# Reading a minibinder's interface with a bacterial aromatase

An arginine stands out at this site on a bacterial aromatase. It projects from a helix, offering a long stem to pack against and a charged tip for hydrogen bonds, and it shares the site with many aromatic residues.

Target sequence: MAAKTENSVTIDAPLERVWTFTNDVEAWPEYFDEYSAVEVLRRDGDTIDFRLTTRPDDQGQAWSWVSRRTADPATRTVRAHRLETGPFEYMRLRWFYTESGGRTTMRWVQEFELRDDAPFDDAAMVERLNTGSRKNMAHIKKILESAS

Starting minibinder, 70 residues: NELTDEGLTPAERQARINRRAAEGLELVLAEGLDSPDEIRALVRKELPGDSADESAQLVVDFVQGSLPDQ

Predicted structure:
């Protein structure tokens, strides 16, 4: 069964600044505490394949997966999906950026289906994704608004 | 009793583990925790028992394996 999340944040910053900051994928470990590394494996025009690695826990365990991401500056949209899907049958992301009155609204859409053997249901994953997206959006907003 | 798995069939034990993992995830999300170490500590504290580590690890794997890849 397919499920979807959608979250938005409005940031008091110009679109170009929000776009440039959030699309600098290799810088994500500098401001997202959950990532220790981002590695670009392949670049093909506006598309990258990249590996995300989490910070190791006290037992030395880390999680890692590969995603494909295409950023289109002409439309100010991003499309991505996991190539190594983890708990998902598929996970697709789309990002949309719009500007009004010198402020930028960033909208994140996630569409997924869980693997049959996942230990939690769609409602739990939707709550988990919404909580994570809102936290990350608030953090990005705080950073970008503090730098002005 | 809820603290010991003695007397449970394997299926009953797994159902308890899964139920407690679901409860643990609700607590973790309410606290805003992402750290595996904090998740394990919270689940062990709030949902103790013979299989608490197994329930905690299910929550850890779910939270970490579902991190947004933006």
């Amino acid at each position: 069964m397919a499920a979807k999340t959608e979250n938005s944040v409005t940031i008091d910053a110009p679109l170009e600044r929000v776009w440039t900051f959030t699309n600098d994928v290799e810088a994500w470990p500098e401001y997202f505490d959950e990532y220790s590394a981002v590695e670009v494996l392949r670049r093909d025009g506006d598309t990258i394949d990249f590996r995300l690695t989490t910070r190791p826990d006290d037992q030395g365990q880390a999680w890692s997966w590969v995603s494909r991401r295409t950023a289109d500056p002409a439309t100010r949209t991003v499309r991505a999906h996991r190539l190594e899907t983890g708990p998902f049958e598929y996970m697709r992301l789309r990002w949309f950026y719009t500007e009004s009155g010198g402020r930028t609204t960033m909208r994140w859409v996630q569409e997924f289906e869980l693997r049959d053997d996942a230990p939690f249901d769609d409602a739990a994953m939707v709550e988990r994704l919404n909580t994570g997206s809102r936290k990350n959006m608030a953090h990005i907003k705080k950073i970008l608004e503090s730098a002005s | 009793n809820e603290l010991t798995d003695e007397g449970l069939t394997p299926a009953e034990r797994q159902a308890r583990i899964n139920r407690r993992a679901a409860e643990g995830l609700e607590l973790v999300l309410a606290e805003g925790l992402d750290s595996p170490d904090e998740i394990r500590a919270l689940v062990r504290k709030e949902l103790p028992g013979d299989s608490a580590d197994e329930s905690a690890q299910l929550v850890v794997d779910f939270v970490q394996g579902s991190l947004p890849d933006q």

All structures and outcomes here are computed rather than measured, so real binding may differ. Each mutation is made in the binder, and each mutant is compared with the template, the best design so far.

## Mutant 1

What follows from changing leucine 29 to tyrosine and glycine 32 to glutamate?

The mutant comes out far behind in the prediction, with no reliable placement on the target. Binder Leu29, in helix 1, rests against target Glu127 and Arg128, while the binder's loop residue Gly32 has no steady partner. A tyrosine ring may fit poorly, or the loop may need glycine's flexibility.

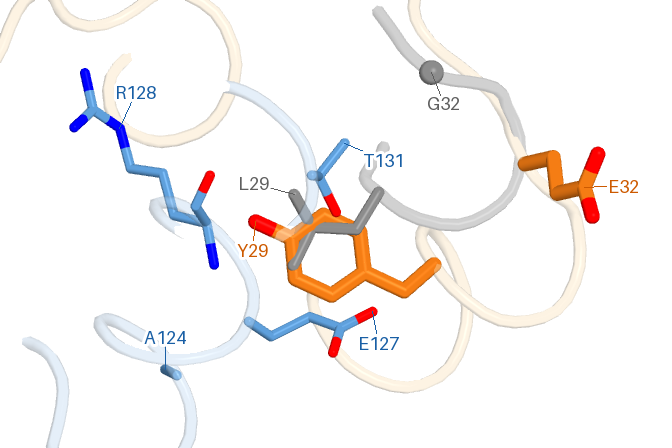
Leucine 29 to tyrosine and glycine 32 to glutamate, with old side chains gray, new ones orange, and target Glu127 and Arg128 blue. Only one of the repeated predictions is pictured each time, with dashes for its possible hydrogen bonds; the text counts only contacts that most of the models share.

## Mutant 2

How do aspartate 37 to histidine and aspartate 69 to valine fare?

They fall far behind, and the predicted pose is uncertain. Binder Asp37, in helix 2, hydrogen-bonds to the backbone of target Asp58 despite the nearby negative charges. In the binder's tail, Asp69 hydrogen-bonds to target Ser67, which valine's side chain cannot do.

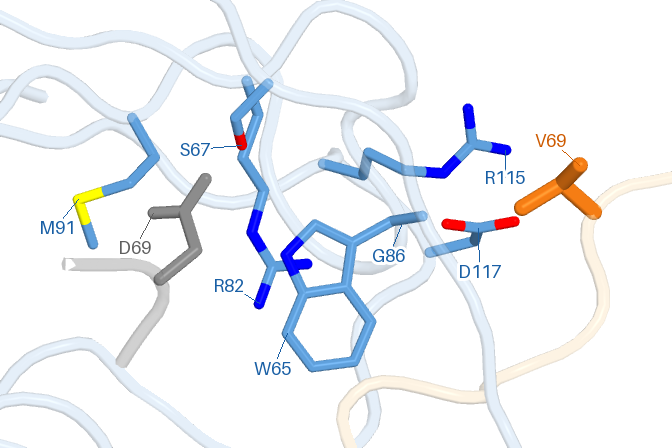
Aspartate 69 to valine, overlaid on the template's pose, with target Trp65, Ser67 and Arg82.

## Mutant 3

What about aspartate 37 to isoleucine with glutamine 57 to leucine?

The prediction puts this pair far behind, without a dependable pose. Isoleucine removes a negative charge near target Asp57 and Asp58, but also the hydrogen bond there. Leucine, in helix 3, likewise cannot keep binder Gln57's bond to target Gln61. These polar links may outweigh any relief from repulsion.

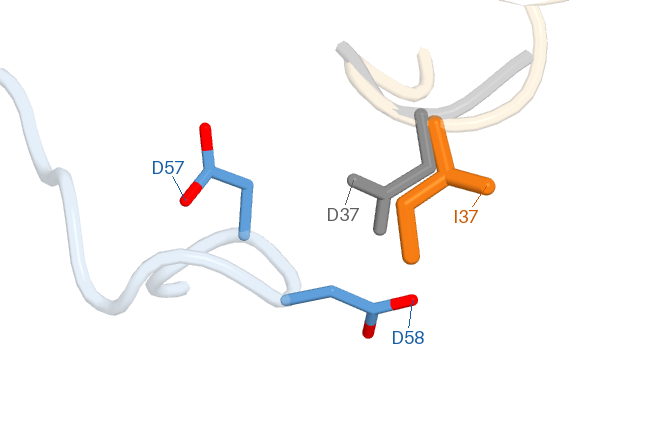
Aspartate 37 to isoleucine, overlaid on the template's pose, with target Asp57 and Asp58.

## Mutant 4

Where do glutamine 64 to methionine and glutamine 70 to phenylalanine leave the design?

It comes out ahead in the prediction, and both mutations enter the template. Binder Met64, in helix 3, keeps glutamine's contact with target Trp63 and also reaches Thr54. At the binder's tip, Gln70 lay against target Trp28 and Trp95, with a backbone hydrogen bond to Arg69. Its replacement meets target Trp95, Trp108 and Asn136. Nonpolar side chains plausibly suit these aromatic surroundings, though neither mutation can be credited alone.

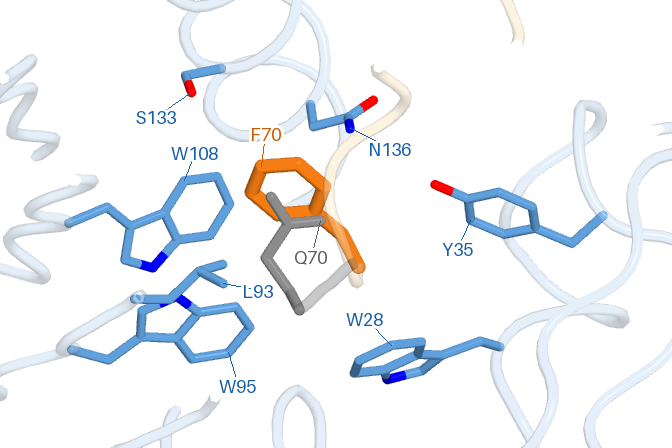
Glutamine 70 to phenylalanine, with target Trp28, Trp95, Trp108 and Asn136.

## Mutant 5

What is the effect of alanine 21 to tyrosine and proline 36 to tyrosine?

This mutant lands far behind, with no trustworthy predicted pose. Binder Ala21, in helix 1, touches target Phe120, and binder Pro36, in helix 2, sits against target Asp57 and Trp63. Both are compact residues, so there may be too little room for tyrosine.

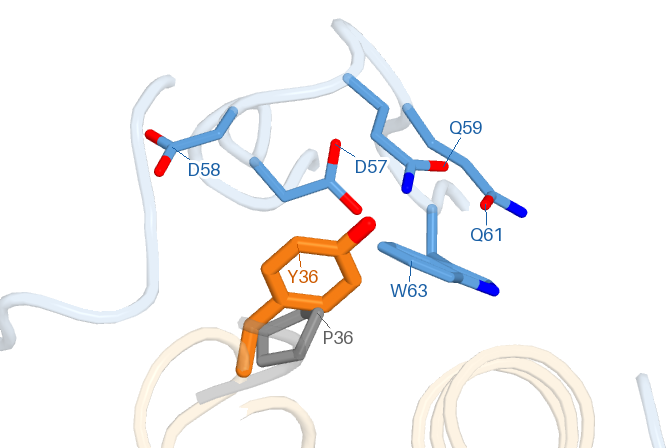
Proline 36 to tyrosine, overlaid on the template's pose, with target Asp57 and Trp63.

## Mutant 6

How does the design respond to serine 66 to glutamate and leucine 67 to glutamate?

It drops far behind in the prediction and cannot be placed reliably. Binder Ser66, ending helix 3, nestles against target Phe88 and Met125 and hydrogen-bonds to Arg128. Binder Leu67 leans on target Glu34 and Trp65. The glutamates would probably put one charge among nonpolar groups and another beside a like charge.

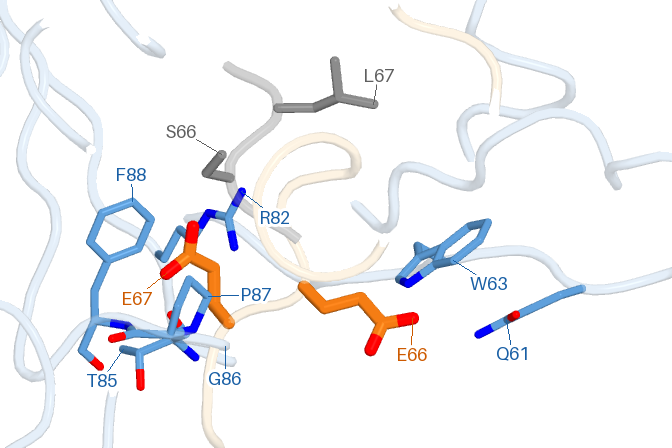
Serine 66 and leucine 67 to glutamate, overlaid on the template's pose, with target Trp63, Arg82 and Phe88.

## Mutant 7

What comes of leucine 29 to lysine and aspartate 34 to lysine?

The pair comes out far behind, its predicted pose unsettled. Binder Asp34, in a loop, lies near target Glu34 but forms a salt bridge with target Lys135, which reversing the charge would break. Binder Lys29 would also bring a positive charge to where leucine touched target Arg128.

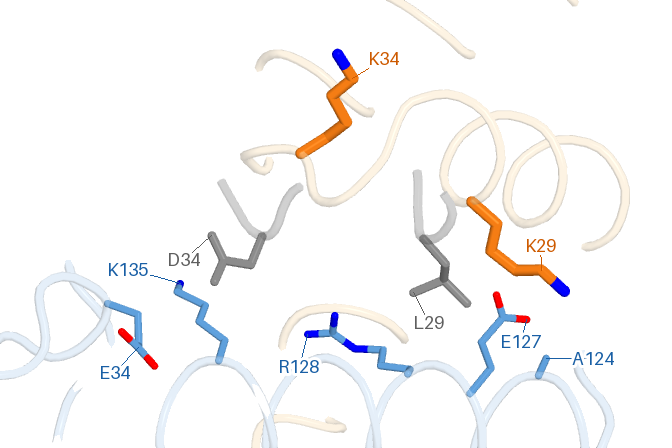
Leucine 29 and aspartate 34 to lysine, with target Glu34, Glu127, Arg128 and Lys135.

## Mutant 8

How do leucine 25 to valine and valine 63 to glutamate compare with the template?

They finish far behind in the prediction, with no convincing pose. Binder Leu25, in helix 1, contacts target Phe120, which the shorter valine may miss. Binder Val63, in helix 3, bonds to target Arg128 through its own backbone, so that contact does not explain a side-chain preference.

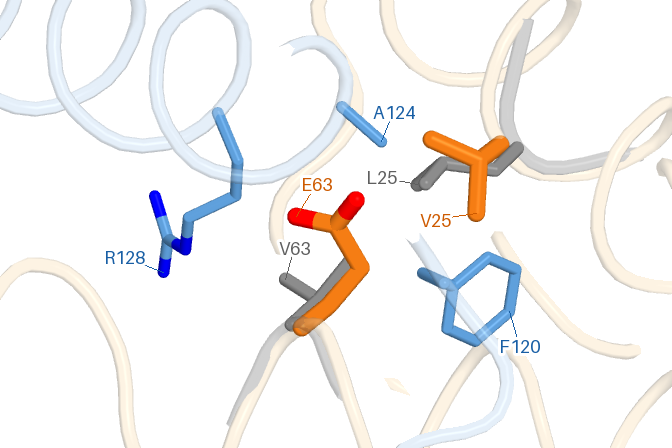
Leucine 25 to valine and valine 63 to glutamate, overlaid on the template's pose, with target Phe120 and Arg128.

## Mutant 9

What happens with alanine 22 to valine and leucine 67 to lysine?

The mutant comes out far ahead in the prediction and becomes the template. In helix 1, binder Ala22 only grazed target Phe120, whereas valine settles against both Pro119 and Phe120. Binder Lys67 keeps leucine's contact with target Trp65 and its backbone bond to Arg82, touches Thr54, and turns simple contact with Glu34 into a salt bridge, despite the positive Arg128 nearby.

Elsewhere, binder Asn18 now meets target Pro119, and binder Phe70 gains a backbone hydrogen bond to target Asn136. Fuller packing and charge pairing may both contribute, but their shares cannot be separated.

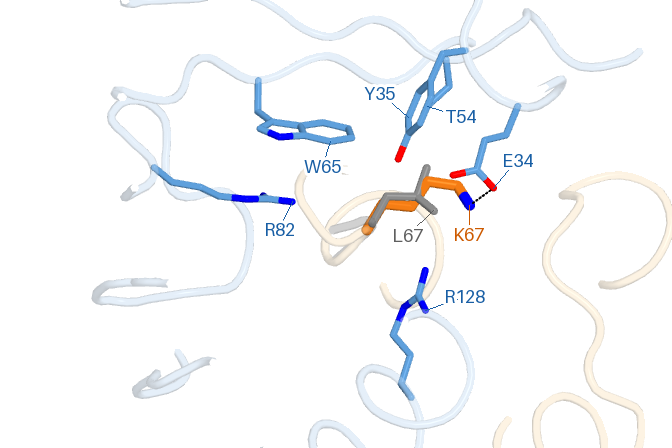
Leucine 67 to lysine, with target Glu34, Thr54, Trp65, Arg82 and Arg128.

## Mutant 10

Where do phenylalanine 62 to leucine and phenylalanine 70 to lysine lead?

The design ends up far behind, in a different predicted pose. Binder Phe62, in helix 3, lay among target Phe120, Ala124, Met125 and Arg128. Binder Phe70 occupied a pocket of target Thr22, Trp28, Phe32, Trp95, Trp108 and Ile140, probably a poor home for a charge. Now binder Leu62 sits by target Arg42, Asp49 and Arg68, and the lysine finds no lasting partner.

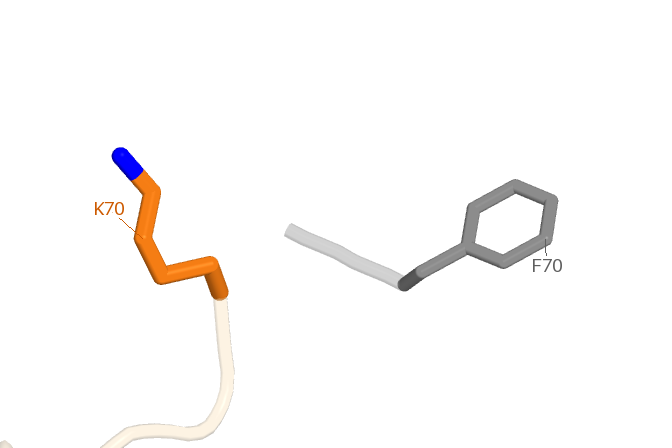
Phenylalanine 70 to lysine, with the template overlaid on the mutant's pose.

## Mutant 11

What do phenylalanine 62 to histidine and valine 63 to serine do?

They put the mutant far behind, with no clear predicted placement. Histidine is smaller and more polar than phenylalanine and may cover target Phe120 and Met125 less well. Serine could keep valine's backbone bond to target Arg128, so its part is unclear.

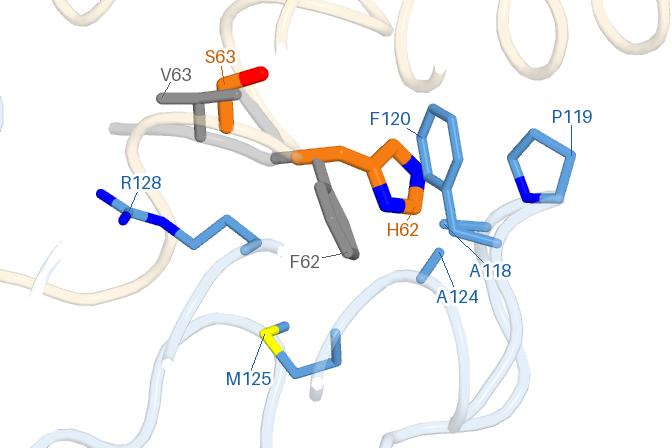
Phenylalanine 62 to histidine and valine 63 to serine, overlaid on the template's pose, with target Phe120, Met125 and Arg128.

## Mutant 12

How does asparagine 18 to aspartate fare alongside glycine 65 to tyrosine?

This mutant comes out behind in the prediction. Binder residue 18, in helix 1, still touches target Pro119. In helix 3, binder Tyr65 keeps glycine's backbone bond to target Arg82 and adds contact with Trp63, Trp65 and Pro87. However, binder Phe62, Ser66 and Lys67 lose their packing against target Arg128, Phe88 and Thr54, respectively. Although other contacts form, the ring may nudge its neighbors out of place.

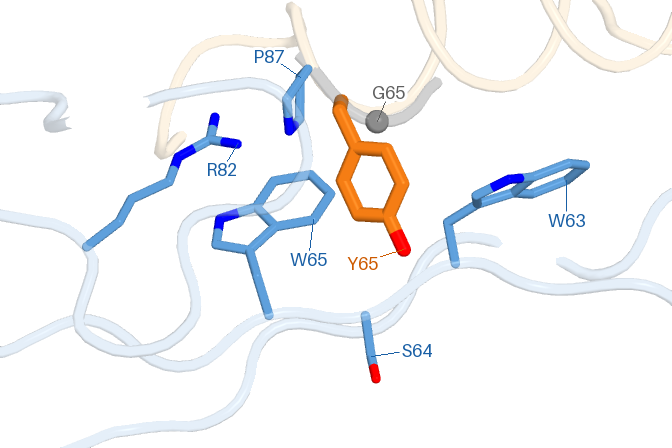
Glycine 65 to tyrosine, with target Trp63, Trp65, Arg82 and Pro87.

## Mutant 13

What results from leucine 29 to arginine and valine 63 to glutamine?

The prediction leaves the pair far behind and its pose in doubt. Like tyrosine and lysine before it, arginine may fail to reproduce leucine's snug fit against target Glu127 and Arg128. Binder Val63's backbone bond again says little about its replacement.

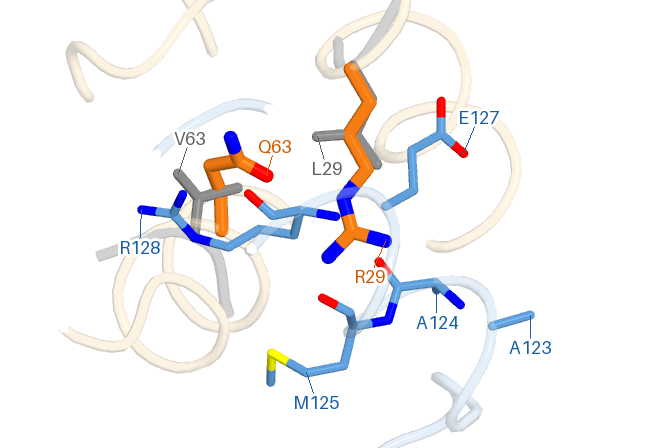
Leucine 29 to arginine and valine 63 to glutamine, overlaid on the template's pose, with target Glu127 and Arg128.

## Mutant 14

What changes with methionine 64 to leucine and serine 66 to valine?

The design falls behind in the prediction. Binder Leu64 holds on to target Trp63 but no longer reaches Thr54. Binder Val66 touches target Pro87, Phe88, Met125 and Arg128, but lacks serine's hydrogen bond to that arginine. Nearby contacts shift both ways, with binder Asp61 gaining a bond to target Gln61 and binder Phe62 losing target Ala124 and Arg128. Methionine's reach, serine's hydroxyl or both may matter.

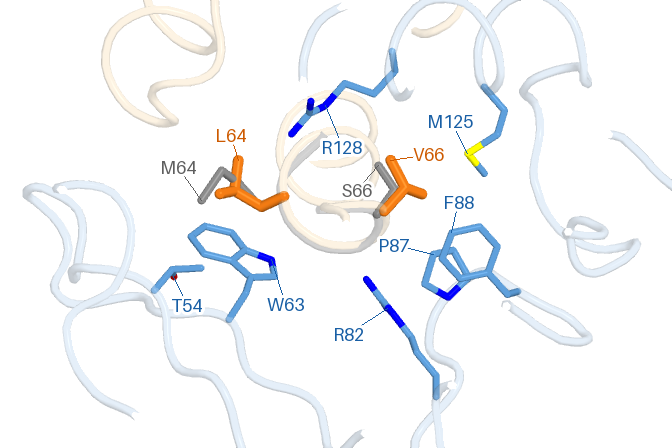
Methionine 64 to leucine and serine 66 to valine, with target Thr54, Trp63, Phe88 and Arg128.

## Mutant 15

How do phenylalanine 62 to methionine and lysine 67 to arginine turn out?

They come out far behind, and the predicted pose changes. Binder Met62 leaves the patch around target Phe120 for Leu41, Asp49 and Arg68. Binder Arg67 meets target Glu89 and Tyr90 instead of pairing with Glu34. Keeping the positive charge is not enough here, though the missing ring could be responsible.

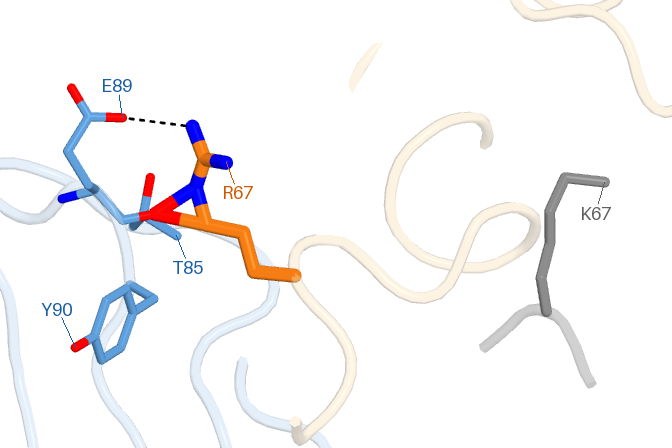
Lysine 67 to arginine, with the template overlaid on the mutant's pose, beside target Thr85, Glu89 and Tyr90.

## Mutant 16

What about alanine 21 to serine with serine 66 to aspartate?

This mutant trails far behind in the prediction, lacking a reliable pose. Binder Ser21 would bring a hydroxyl to alanine's contact with target Phe120. Binder Asp66 might pair with target Arg128, but burying its charge against Phe88 and Met125 may cost more, as with glutamate.

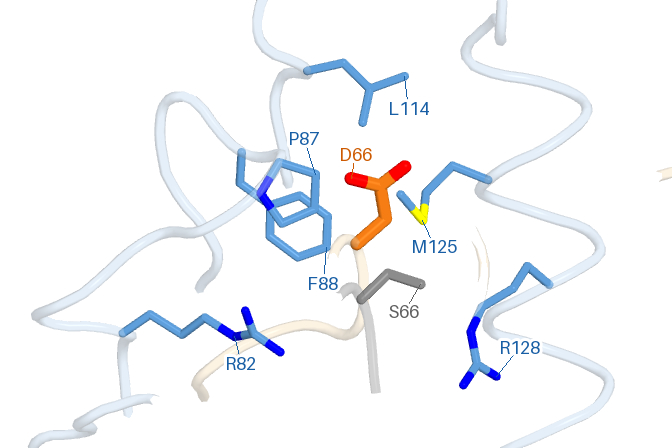
Serine 66 to aspartate, overlaid on the template's pose, with target Phe88, Met125 and Arg128.

## Mutant 17

Where does the design stand after aspartate 34 to glutamine and phenylalanine 62 to leucine?

It stands far behind, with no settled pose predicted. Glutamine removes the like charge near target Glu34 but gives up the salt bridge to Lys135. Leucine, though nonpolar, probably cannot match the ring's broad contact with target Phe120 and Met125.

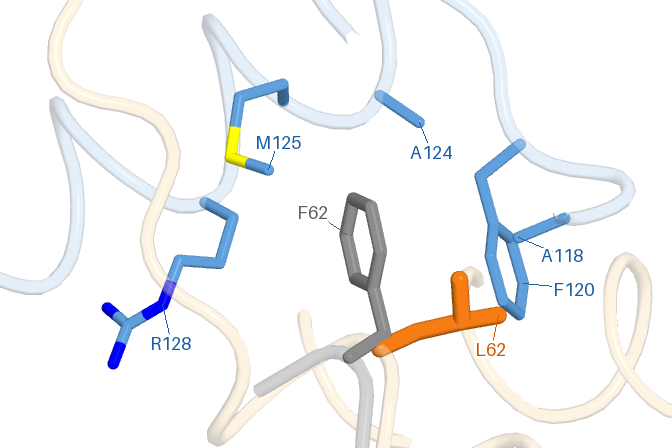
Phenylalanine 62 to leucine, overlaid on the template's pose, with target Phe120, Ala124, Met125 and Arg128.

## Mutant 18

What is the effect of leucine 58 to isoleucine and valine 63 to aspartate?

The pair comes out far behind in the prediction, its placement uncertain. Binder Leu58 rests on target Phe120, and isoleucine branches differently. Both new residues also tend to suit helices less than leucine does, which might disturb helix 3 and its backbone bond to target Arg128.

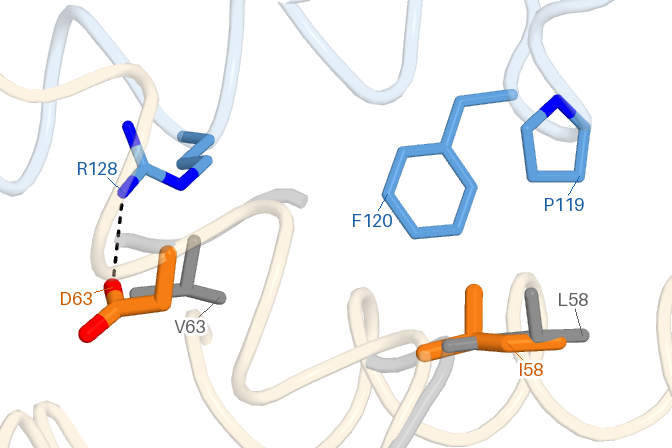
Leucine 58 to isoleucine and valine 63 to aspartate, with target Pro119, Phe120 and Arg128.

## What this target wants from a binder

The best design is mutant 9, which comes out far ahead of the start and has a confidently predicted interface. It carries alanine 22 to valine, glutamine 64 to methionine, leucine 67 to lysine and glutamine 70 to phenylalanine.

Final sequence: NELTDEGLTPAERQARINRRAVEGLELVLAEGLDSPDEIRALVRKELPGDSADESAQLVVDFVMGSKPDF

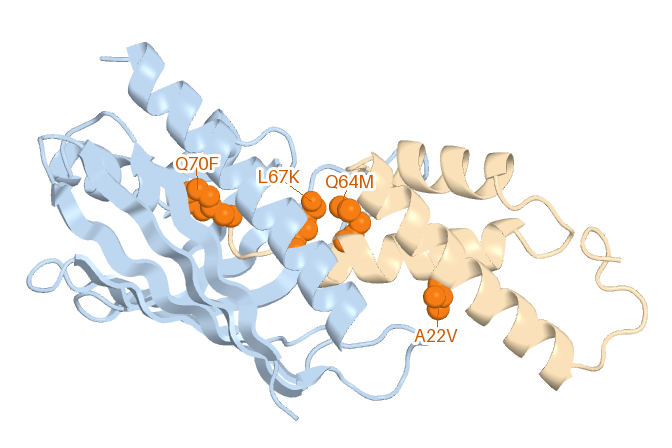
The final complex, with the target pale blue, the binder pale orange and side chains that differ from the start as orange spheres.

Because the mutations came in pairs, preferences at single positions are inferences. The predictions favor nonpolar cover for target Phe120, supplied by binder Ala21, Val22, Leu25, Leu58 and the ring of Phe62. They also favor leucine at binder position 29 against target Glu127 and Arg128, methionine at 64 reaching target Thr54 and Trp63, and phenylalanine at 70 in the tryptophan-lined pocket.

Among polar contacts, they favor binder Lys67 paired with target Glu34, binder Asp34 with target Lys135, and the small hydroxyl of binder Ser66 with target Arg128. The hydrogen bonds of binder Asp37, Gln57 and Asp69 also appear worth keeping.

On the binder, the predictions argue against replacing Phe62, adding bulky rings at 21, 29, 36 or 65, and placing acids at 66 or 67, positive charges at 29, 34 or 70, or polar side chains at 63.